A nanobody against glutathione S-transferase

The target is glutathione S-transferase from Pseudomonadota: MREIVTFLELYLELTVRELYPEAFFGGKVSDNVKERQLKLLTRYIPAFARLAKFSPYIAGDTFTLADCAAAVHLPLVSSCTKIIYGKDLLADLPVKDYLKTLSERPSVQKVNADRKANTELMLSRNK

The starting nanobody, numbered sequentially along its chain, is: DVQLVESGGGLVQPGGSLRLSCAASESSLRIYFMAWYRQGPGEQRELVAVINPDGGTKYADSVKGRFTISRDNAKNMVYLLMSNLRPEDTAVYYCNRYEGGPWGQGTQVTVSS

The predicted pose of the binder on its target:
Amino acid sequence: MREIVTFLELYLELTVRELYPEAFFGGKVSDNVKERQLKLLTRYIPAFARLAKFSPYIAGDTFTLADCAAAVHLPLVSSCTKIIYGKDLLADLPVKDYLKTLSERPSVQKVNADRKANTELMLSRNK
Amino acid sequence: DVQLVESGGGLVQPGGSLRLSCAASESSLRIYFMAWYRQGPGEQRELVAVINPDGGTKYADSVKGRFTISRDNAKNMVYLLMSNLRPEDTAVYYCNRYEGGPWGQGTQVTVSS
Repeated sequence: MREIVTFLELYLELTVRELYPEAFFGGKVSDNVKERQLKLLTRYIPAFARLAKFSPYIAGDTFTLADCAAAVHLPLVSSCTKIIYGKDLLADLPVKDYLKTLSERPSVQKVNADRKANTELMLSRNK
Repeated sequence: DVQLVESGGGLVQPGGSLRLSCAASESSLRIYFMAWYRQGPGEQRELVAVINPDGGTKYADSVKGRFTISRDNAKNMVYLLMSNLRPEDTAVYYCNRYEGGPWGQGTQVTVSS
């Protein structure tokens, strides 16, 4: 579980974050940076695929905090790479079906509702 | 904006060959996954071939062994070499990024006796 969250944040998100200015914010990223990040993602995405189980959750048969991290980061990796390179580099992984199934499962819906309630409680305590 | 211009279409006899070209004028193509699509009369646009930035290729089953996609990054060009053409290959052919991007005018390929 922690290993998958660390990989999502330090290898996938940190790598694609260099592309965000152009992909999402109207800025410019040099072709050299785009090339470098593509080479990194070409190595990192297969490594992530060996860590991720998708059976049916990211770390196995139980929903964990790693699924929360995946739900935040994987759509951004998909969108960013599609915009910058013209292909969703996660397309060969079962990410699209995973995210769809995640949002439709009763246990996932309950966890999302509990997270919403807990987030609102935590925000009221931090004020 | 990526502006792409397709060319090289025409009328050919069955069994003939054509090479289509895709030129970009304002943006380097070298980082893009590029593709050729085609749209036959009354049909939906369909994927024909894909070429990756590293040169890897993939083909629709209907054209495998007859068509070859290639790229020349120095000239900022993508090509489709079509061999052993058949009447069912008759279509308007489009070049684009593999996922997304605006469509150009395309180039007409007509295979007829």

All structures here are computed, and the effect of each change is inferred from those predictions rather than measured.

The mutant Pro53Leu + Glu99Met is predicted to bind far worse than the starting design, which serves as the reference. In the starting complex, Pro53 in the nanobody's CDR2 rests against target Leu38. Glu99, in CDR3, lies against target Lys82 and Lys87 and forms hydrogen bonds to the backbone of Gly86 and Asp88. The mutant cannot be placed reliably on the target. Losing either the rigid proline or the polar glutamate could be responsible.

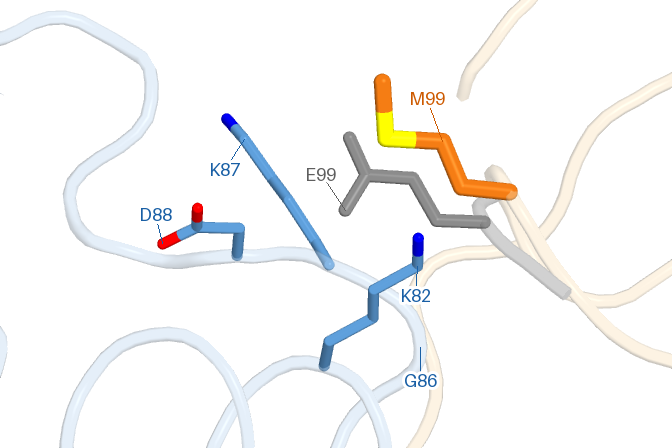
Glu99Met overlaid on the reference pose near target Lys82, Gly86, Lys87 and Asp88, with the old side chain gray, the new one orange and target residues blue. The close-ups each come from a single predicted structure, whose polar contacts are dashed; the text goes by what most predictions agree on, which may be fewer bonds.

Tyr98Leu + Glu99Ser is predicted to destabilize the complex severely. Tyr98 and Glu99 both contact target Lys87, whose long hydrocarbon stem offers a surface for packing. Shrinking the two CDR3 side chains together may leave too little to cover it, although the model gives no dependable pose in which to check this.

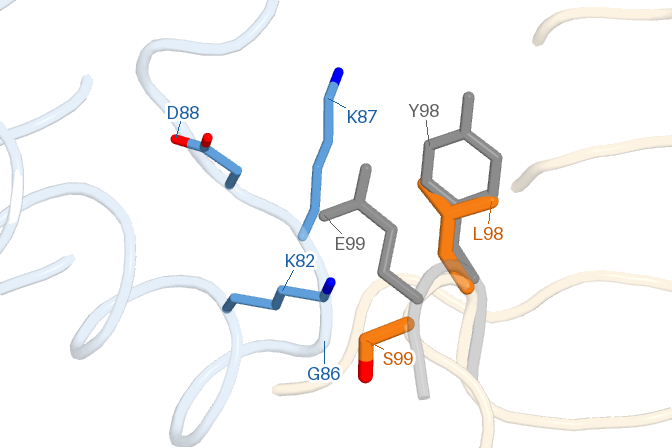
Tyr98Leu and Glu99Ser beside target Lys82, Gly86, Lys87 and Asp88.

Arg97Val + Glu99Leu is expected to be a much weaker binder. In the reference, Arg97 of CDR3 donates a hydrogen bond to the backbone of target Ile83. Neither valine nor leucine has a side chain capable of hydrogen bonding, so the mutant meets the target's exposed backbone with a less polar surface. Its binding mode is uncertain, and the two effects cannot be separated.

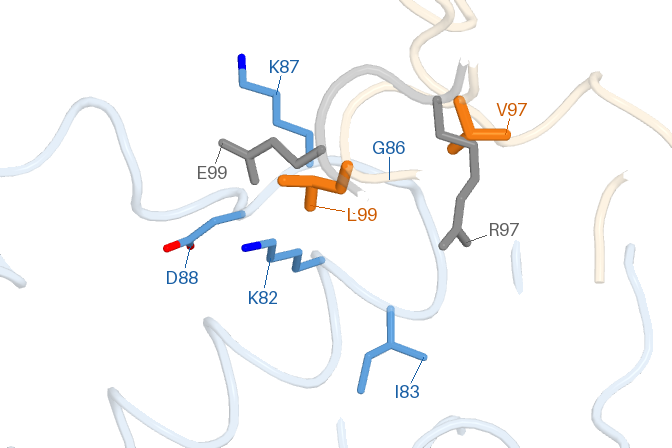
Arg97Val and Glu99Leu overlaid on the reference pose near target Lys82, Ile83, Gly86 and Asp88.

Ser28Ala + Ile31Leu + Glu99Gln is predicted to stabilize the complex and becomes the reference. In CDR1, Ala28 only grazes target Asp31, as serine did. Leu31 keeps the contacts of isoleucine with target Lys34 and Glu35 but trades Tyr85 for Asp31. Gln99 preserves both hydrogen bonds and both lysine contacts of glutamate, and also packs against target Asp88. A neutral amide may sit more easily than a carboxylate beside this acidic residue, though the gain belongs to the three changes together.

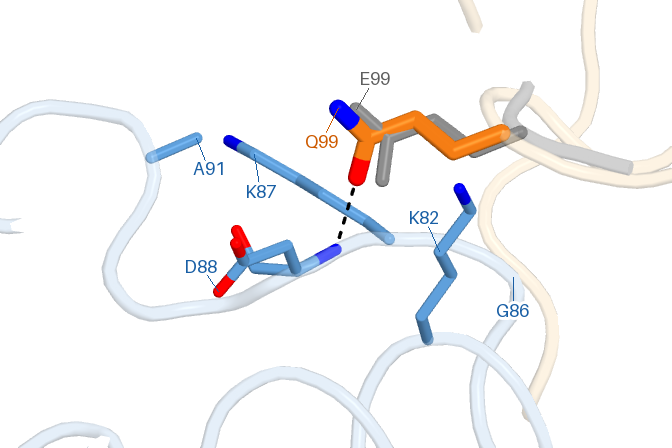
Glu99Gln among target Lys82, Gly86, Lys87, Asp88 and Ala91.

Arg30His + Arg97Ala is predicted to be highly damaging. Arg30 in CDR1 forms a salt bridge with target Glu35, which the shorter and mostly uncharged histidine is unlikely to reproduce. Arg97 now lies against target Gly86 as well as bonding to Ile83, and alanine offers little to fill that space. No clear arrangement of the two proteins emerges.

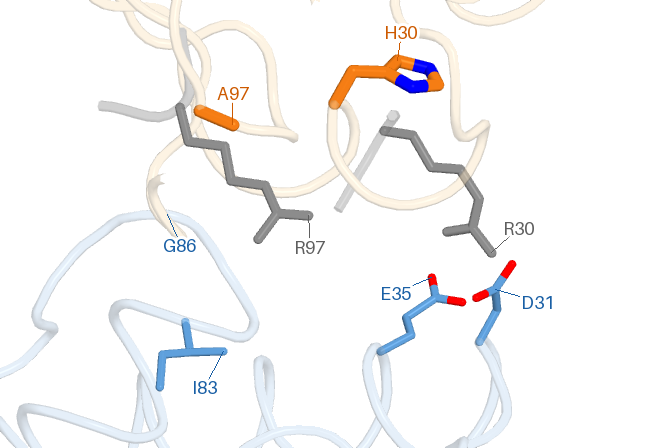
Arg30His and Arg97Ala overlaid on the reference pose near target Asp31, Glu35, Ile83 and Gly86.

With Tyr32Met + Phe33Tyr + Arg97Glu, the nanobody is predicted to bind much worse. Tyr32 in CDR1 covers target Ile84 and Tyr85. Its neighbor Phe33 packs against target Tyr85, Lys87 and Leu89 and shares a main-chain hydrogen bond with Tyr85. The mutant adds a hydroxyl to this largely nonpolar contact and puts a negative charge near the backbone carbonyl of Ile83. Either could be costly, but the pose is too uncertain to tell.

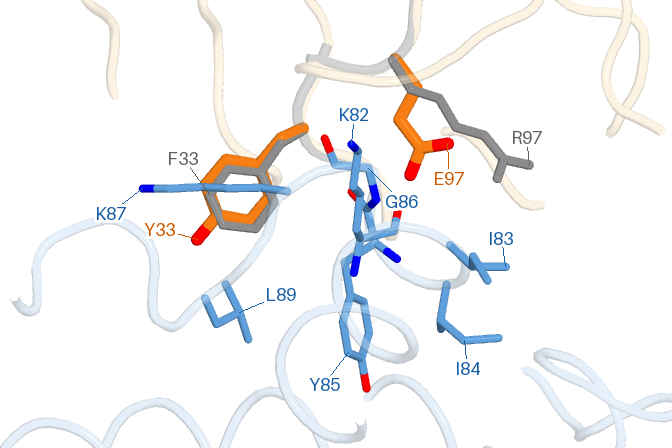
Phe33Tyr and Arg97Glu overlaid on the reference pose near target Ile83, Tyr85, Gly86, Lys87 and Leu89.

Arg30Ser + Phe33Asp is predicted to destabilize the complex greatly. Serine cannot form the salt bridge to target Glu35, and aspartate puts a small charged group where an aromatic ring met target Tyr85 and Leu89. The loss of both an ionic and a hydrophobic contact plausibly explains why the model finds no convincing fit.

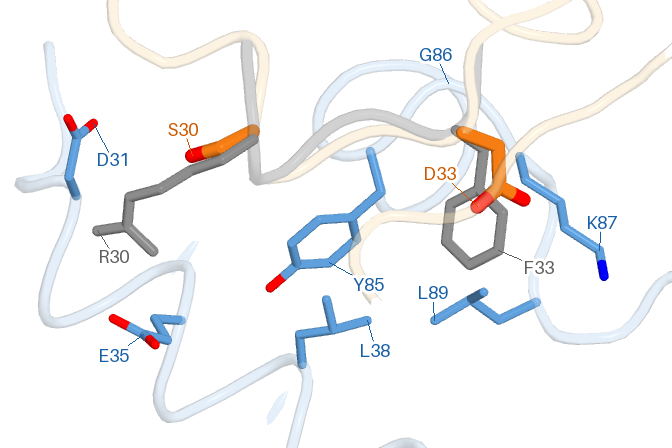
Arg30Ser and Phe33Asp overlaid on the reference pose near target Glu35, Tyr85, Lys87 and Leu89.

Ala28Phe + Arg30Gly + Leu31Phe is expected to be a far weaker binder. Glycine removes the charge paired with target Glu35 and makes CDR1 more flexible. On either side of it, large rings replace the smaller residues that faced target Asp31. The placement of the nanobody becomes doubtful, and crowding cannot be distinguished from loss of the salt bridge as the cause.

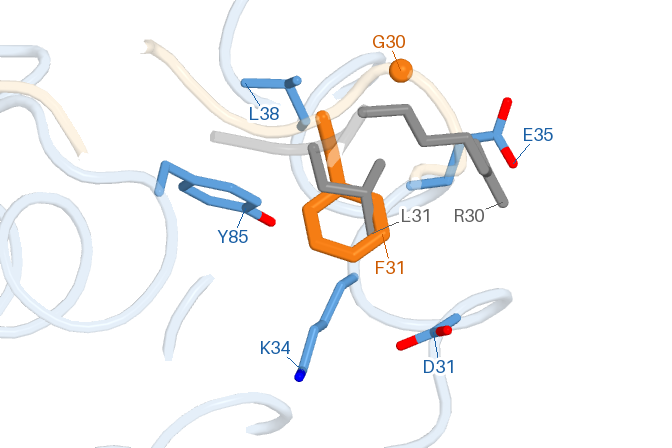
Arg30Gly and Leu31Phe beside target Asp31, Lys34, Glu35, Leu38 and Tyr85.

The pair Leu31Arg + Phe33Ile is predicted to be very damaging. Leu31 lies against target Asp31, Lys34 and Glu35, where an arginine might find acidic partners but would also approach a like charge. Isoleucine keeps position 33 hydrophobic while giving up the flat ring against target Tyr85. With no reliable model of this complex, there is no evidence that new ion pairs form.

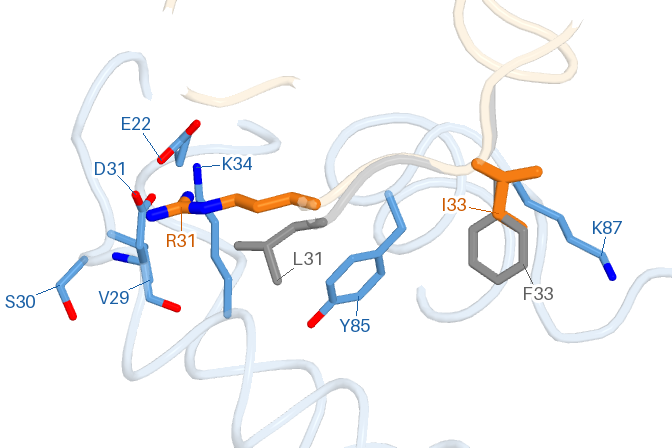
Leu31Arg and Phe33Ile overlaid on the reference pose near target Asp31, Lys34, Tyr85 and Lys87.

Leu31Trp + Pro53Val is predicted to bind far worse, and its position on the target is unresolved. Both changes face the helical surface running from target Asp31 to Leu38. Tryptophan may be too bulky for the site that leucine occupies, while valine, though similar to proline in size, does not constrain the CDR2 backbone in the same way.

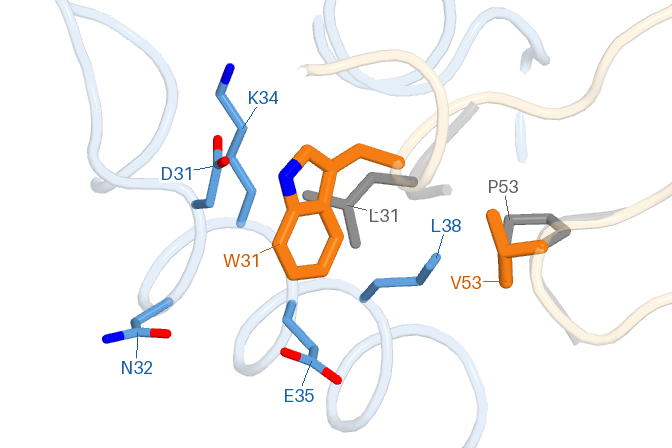
Leu31Trp and Pro53Val overlaid on the reference pose near target Asp31, Lys34, Glu35 and Leu38.

For Arg30Leu + Phe33Asn + Pro53Thr, the prediction is a much less stable complex. Leucine has no charge to offer target Glu35, while asparagine and threonine bring polar groups to the sites facing target Tyr85, Leu89 and Leu38. Each change appears to run against the chemistry of its partner, and no well-defined interface remains in the model.

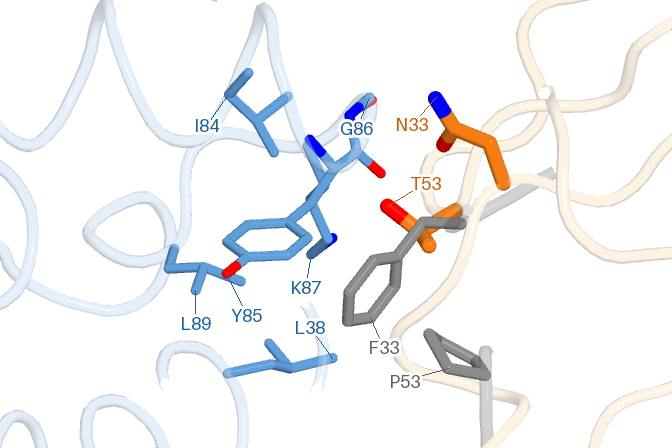
Phe33Asn and Pro53Thr beside target Leu38, Tyr85, Lys87 and Leu89.

Tyr98Phe + Gln99Leu is expected to be a much weaker binder, with no settled pose. Phenylalanine keeps the ring of the residue that contacts target Lys87 and lacks only its hydroxyl. Leucine removes the amide lying among target Lys82, Lys87 and Asp88. Leu99 has now appeared in two poorly predicted mutants, which suggests that this site prefers a polar group, although neither tests it alone.

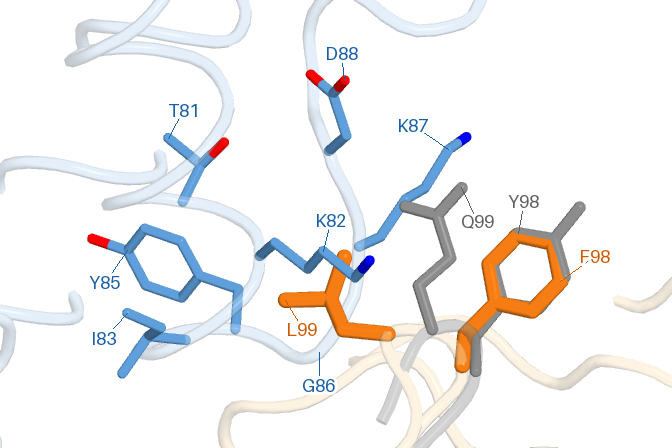
Tyr98Phe and Gln99Leu overlaid on the reference pose near target Lys82, Gly86, Lys87 and Asp88.

Ala28Tyr + Tyr32Ile + Gln99Lys is predicted to destabilize the complex sharply. Lys99 would bring a positive charge close to target Lys82 and Lys87, a repulsion that nearby Asp88 may not offset. Tyr28 adds bulk at the edge of the interface, and Ile32 removes the ring over target Ile84 and Tyr85. The model cannot dock this mutant with confidence, leaving the share of each change open.

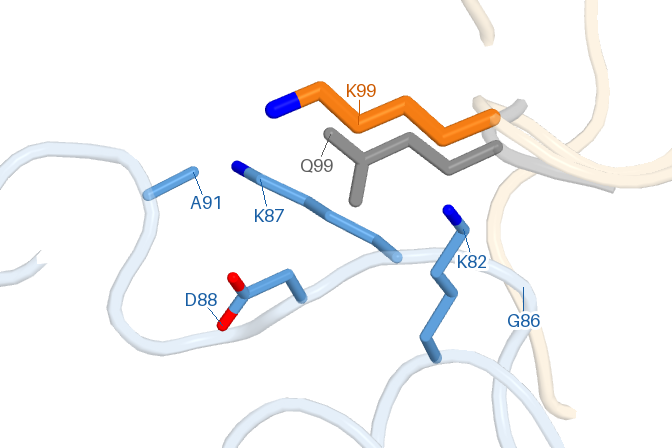
Gln99Lys overlaid on the reference pose near target Lys82, Gly86, Lys87 and Asp88.

Phe33Tyr + Tyr98Met is predicted to bind much worse. Both original rings contact target Lys87; one gains a hydroxyl and the other becomes a flexible chain. As with the earlier mutant containing Tyr33, no trustworthy pose results. The site by target Tyr85 and Leu89 may lack room or a partner for the hydroxyl, but the loss of Tyr98 could matter as much.

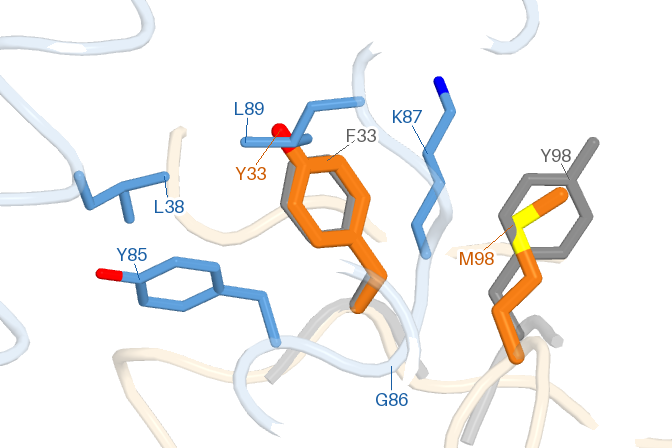
Phe33Tyr and Tyr98Met beside target Leu38, Tyr85, Gly86, Lys87 and Leu89.

Arg97Leu + Gln99His is predicted to be highly advantageous and becomes the new reference. Leu97 gives up the hydrogen bond to target Ile83 but still lies against Gly86, so that bond is evidently dispensable in this setting. His99 retains the contacts of glutamine with target Lys82, Lys87 and Asp88, along with the hydrogen bonds to the backbone of Gly86 and Asp88. Elsewhere, the nanobody's Phe33 gains a contact with target Leu38. The flat, polar imidazole and the uncharged leucine may let the nanobody seat more closely, though the modest shift in contacts does not fully explain so large a gain.

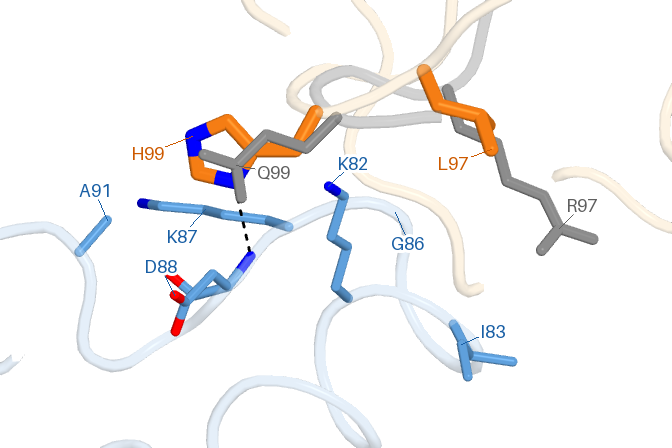
Arg97Leu and Gln99His among target Lys82, Ile83, Gly86, Lys87 and Asp88.

Ala28Ser + Tyr32Ile is expected to be a stronger binder, and it replaces the reference. Position 28 returns to its original serine and makes no consistent contact with the target. Ile32 keeps the contact with target Tyr85 but loses that with Ile84, so the contacts do not account for the improvement. Ile32 also appeared alongside Tyr28 and Lys99, which suggests that the earlier loss arose from those changes or from the different CDR3.

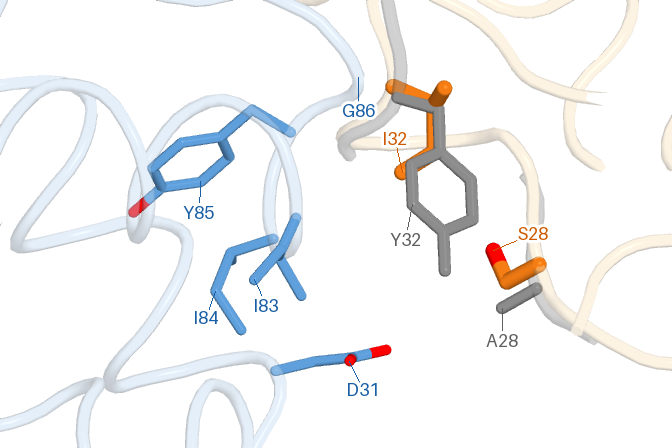
Ala28Ser and Tyr32Ile beside target Asp31, Ile84 and Tyr85.

Phe33Ser + His99Val is predicted to be severely damaging. Serine removes the ring that spans target Leu38, Tyr85, Lys87 and Leu89, and valine puts a short nonpolar branch among target Lys82, Lys87 and Asp88. Both residues could still form main-chain hydrogen bonds, so the absence of a credible pose suggests that these bonds need support from suitable side chains.

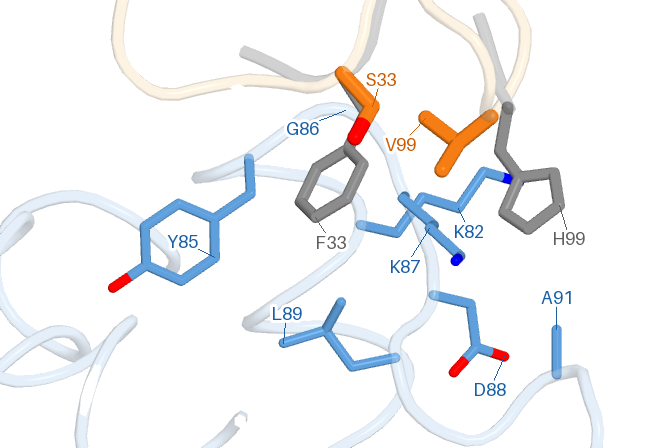
Phe33Ser and His99Val overlaid on the reference pose near target Lys82, Tyr85, Lys87, Asp88 and Leu89.

The best design is therefore the reference carrying Ile31Leu + Tyr32Ile + Arg97Leu + Glu99His relative to the start. It has a confidently modelled interface and is predicted to bind far better than the starting nanobody.

Its sequence is: DVQLVESGGGLVQPGGSLRLSCAASESSLRLIFMAWYRQGPGEQRELVAVINPDGGTKYADSVKGRFTISRDNAKNMVYLLMSNLRPEDTAVYYCNLYHGGPWGQGTQVTVSS

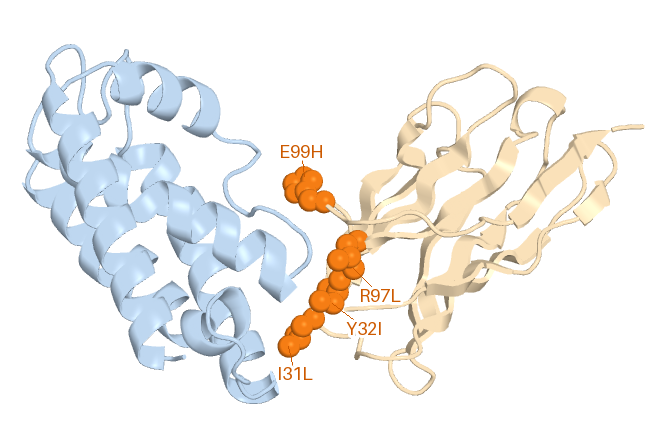
The whole final complex, with the target pale blue, the nanobody pale orange and the side chains that differ from the start as orange spheres.

The predictions favor a binder that engages both the target's helical surface from Asp31 to Leu38 and its segment from Lys82 to Leu89. On the first, they favor Arg30 for a salt bridge to target Glu35, a medium-sized aliphatic residue such as Leu31 beside it, and Pro53 against target Leu38. Phe33 links the two regions with an unsubstituted aromatic ring and a main-chain hydrogen bond to target Tyr85, against which Ile32 also packs. Position 28 contributes little contact and is small in every favored design.

Along the second region, the preferred CDR3 places Leu97 against target Gly86 and Tyr98 against Lys87, with the main chains of both Tyr98 and His99 bonded to Gly86. Position 99 appears to need a polar side chain of moderate length that suits the mixed charges of target Lys82, Lys87 and Asp88. Histidine occurs in the best combination, and glutamine and glutamate also support the pose.

The predictions disfavor mutants that replace Arg30, Phe33, Pro53 or Tyr98, put an aromatic residue at 28 or 31 or arginine at 31, place alanine, valine or glutamate at 97, or make position 99 nonpolar, very small or a lysine. Because every mutant combines several changes, these preferences are inferences from combinations and are not established for any single residue.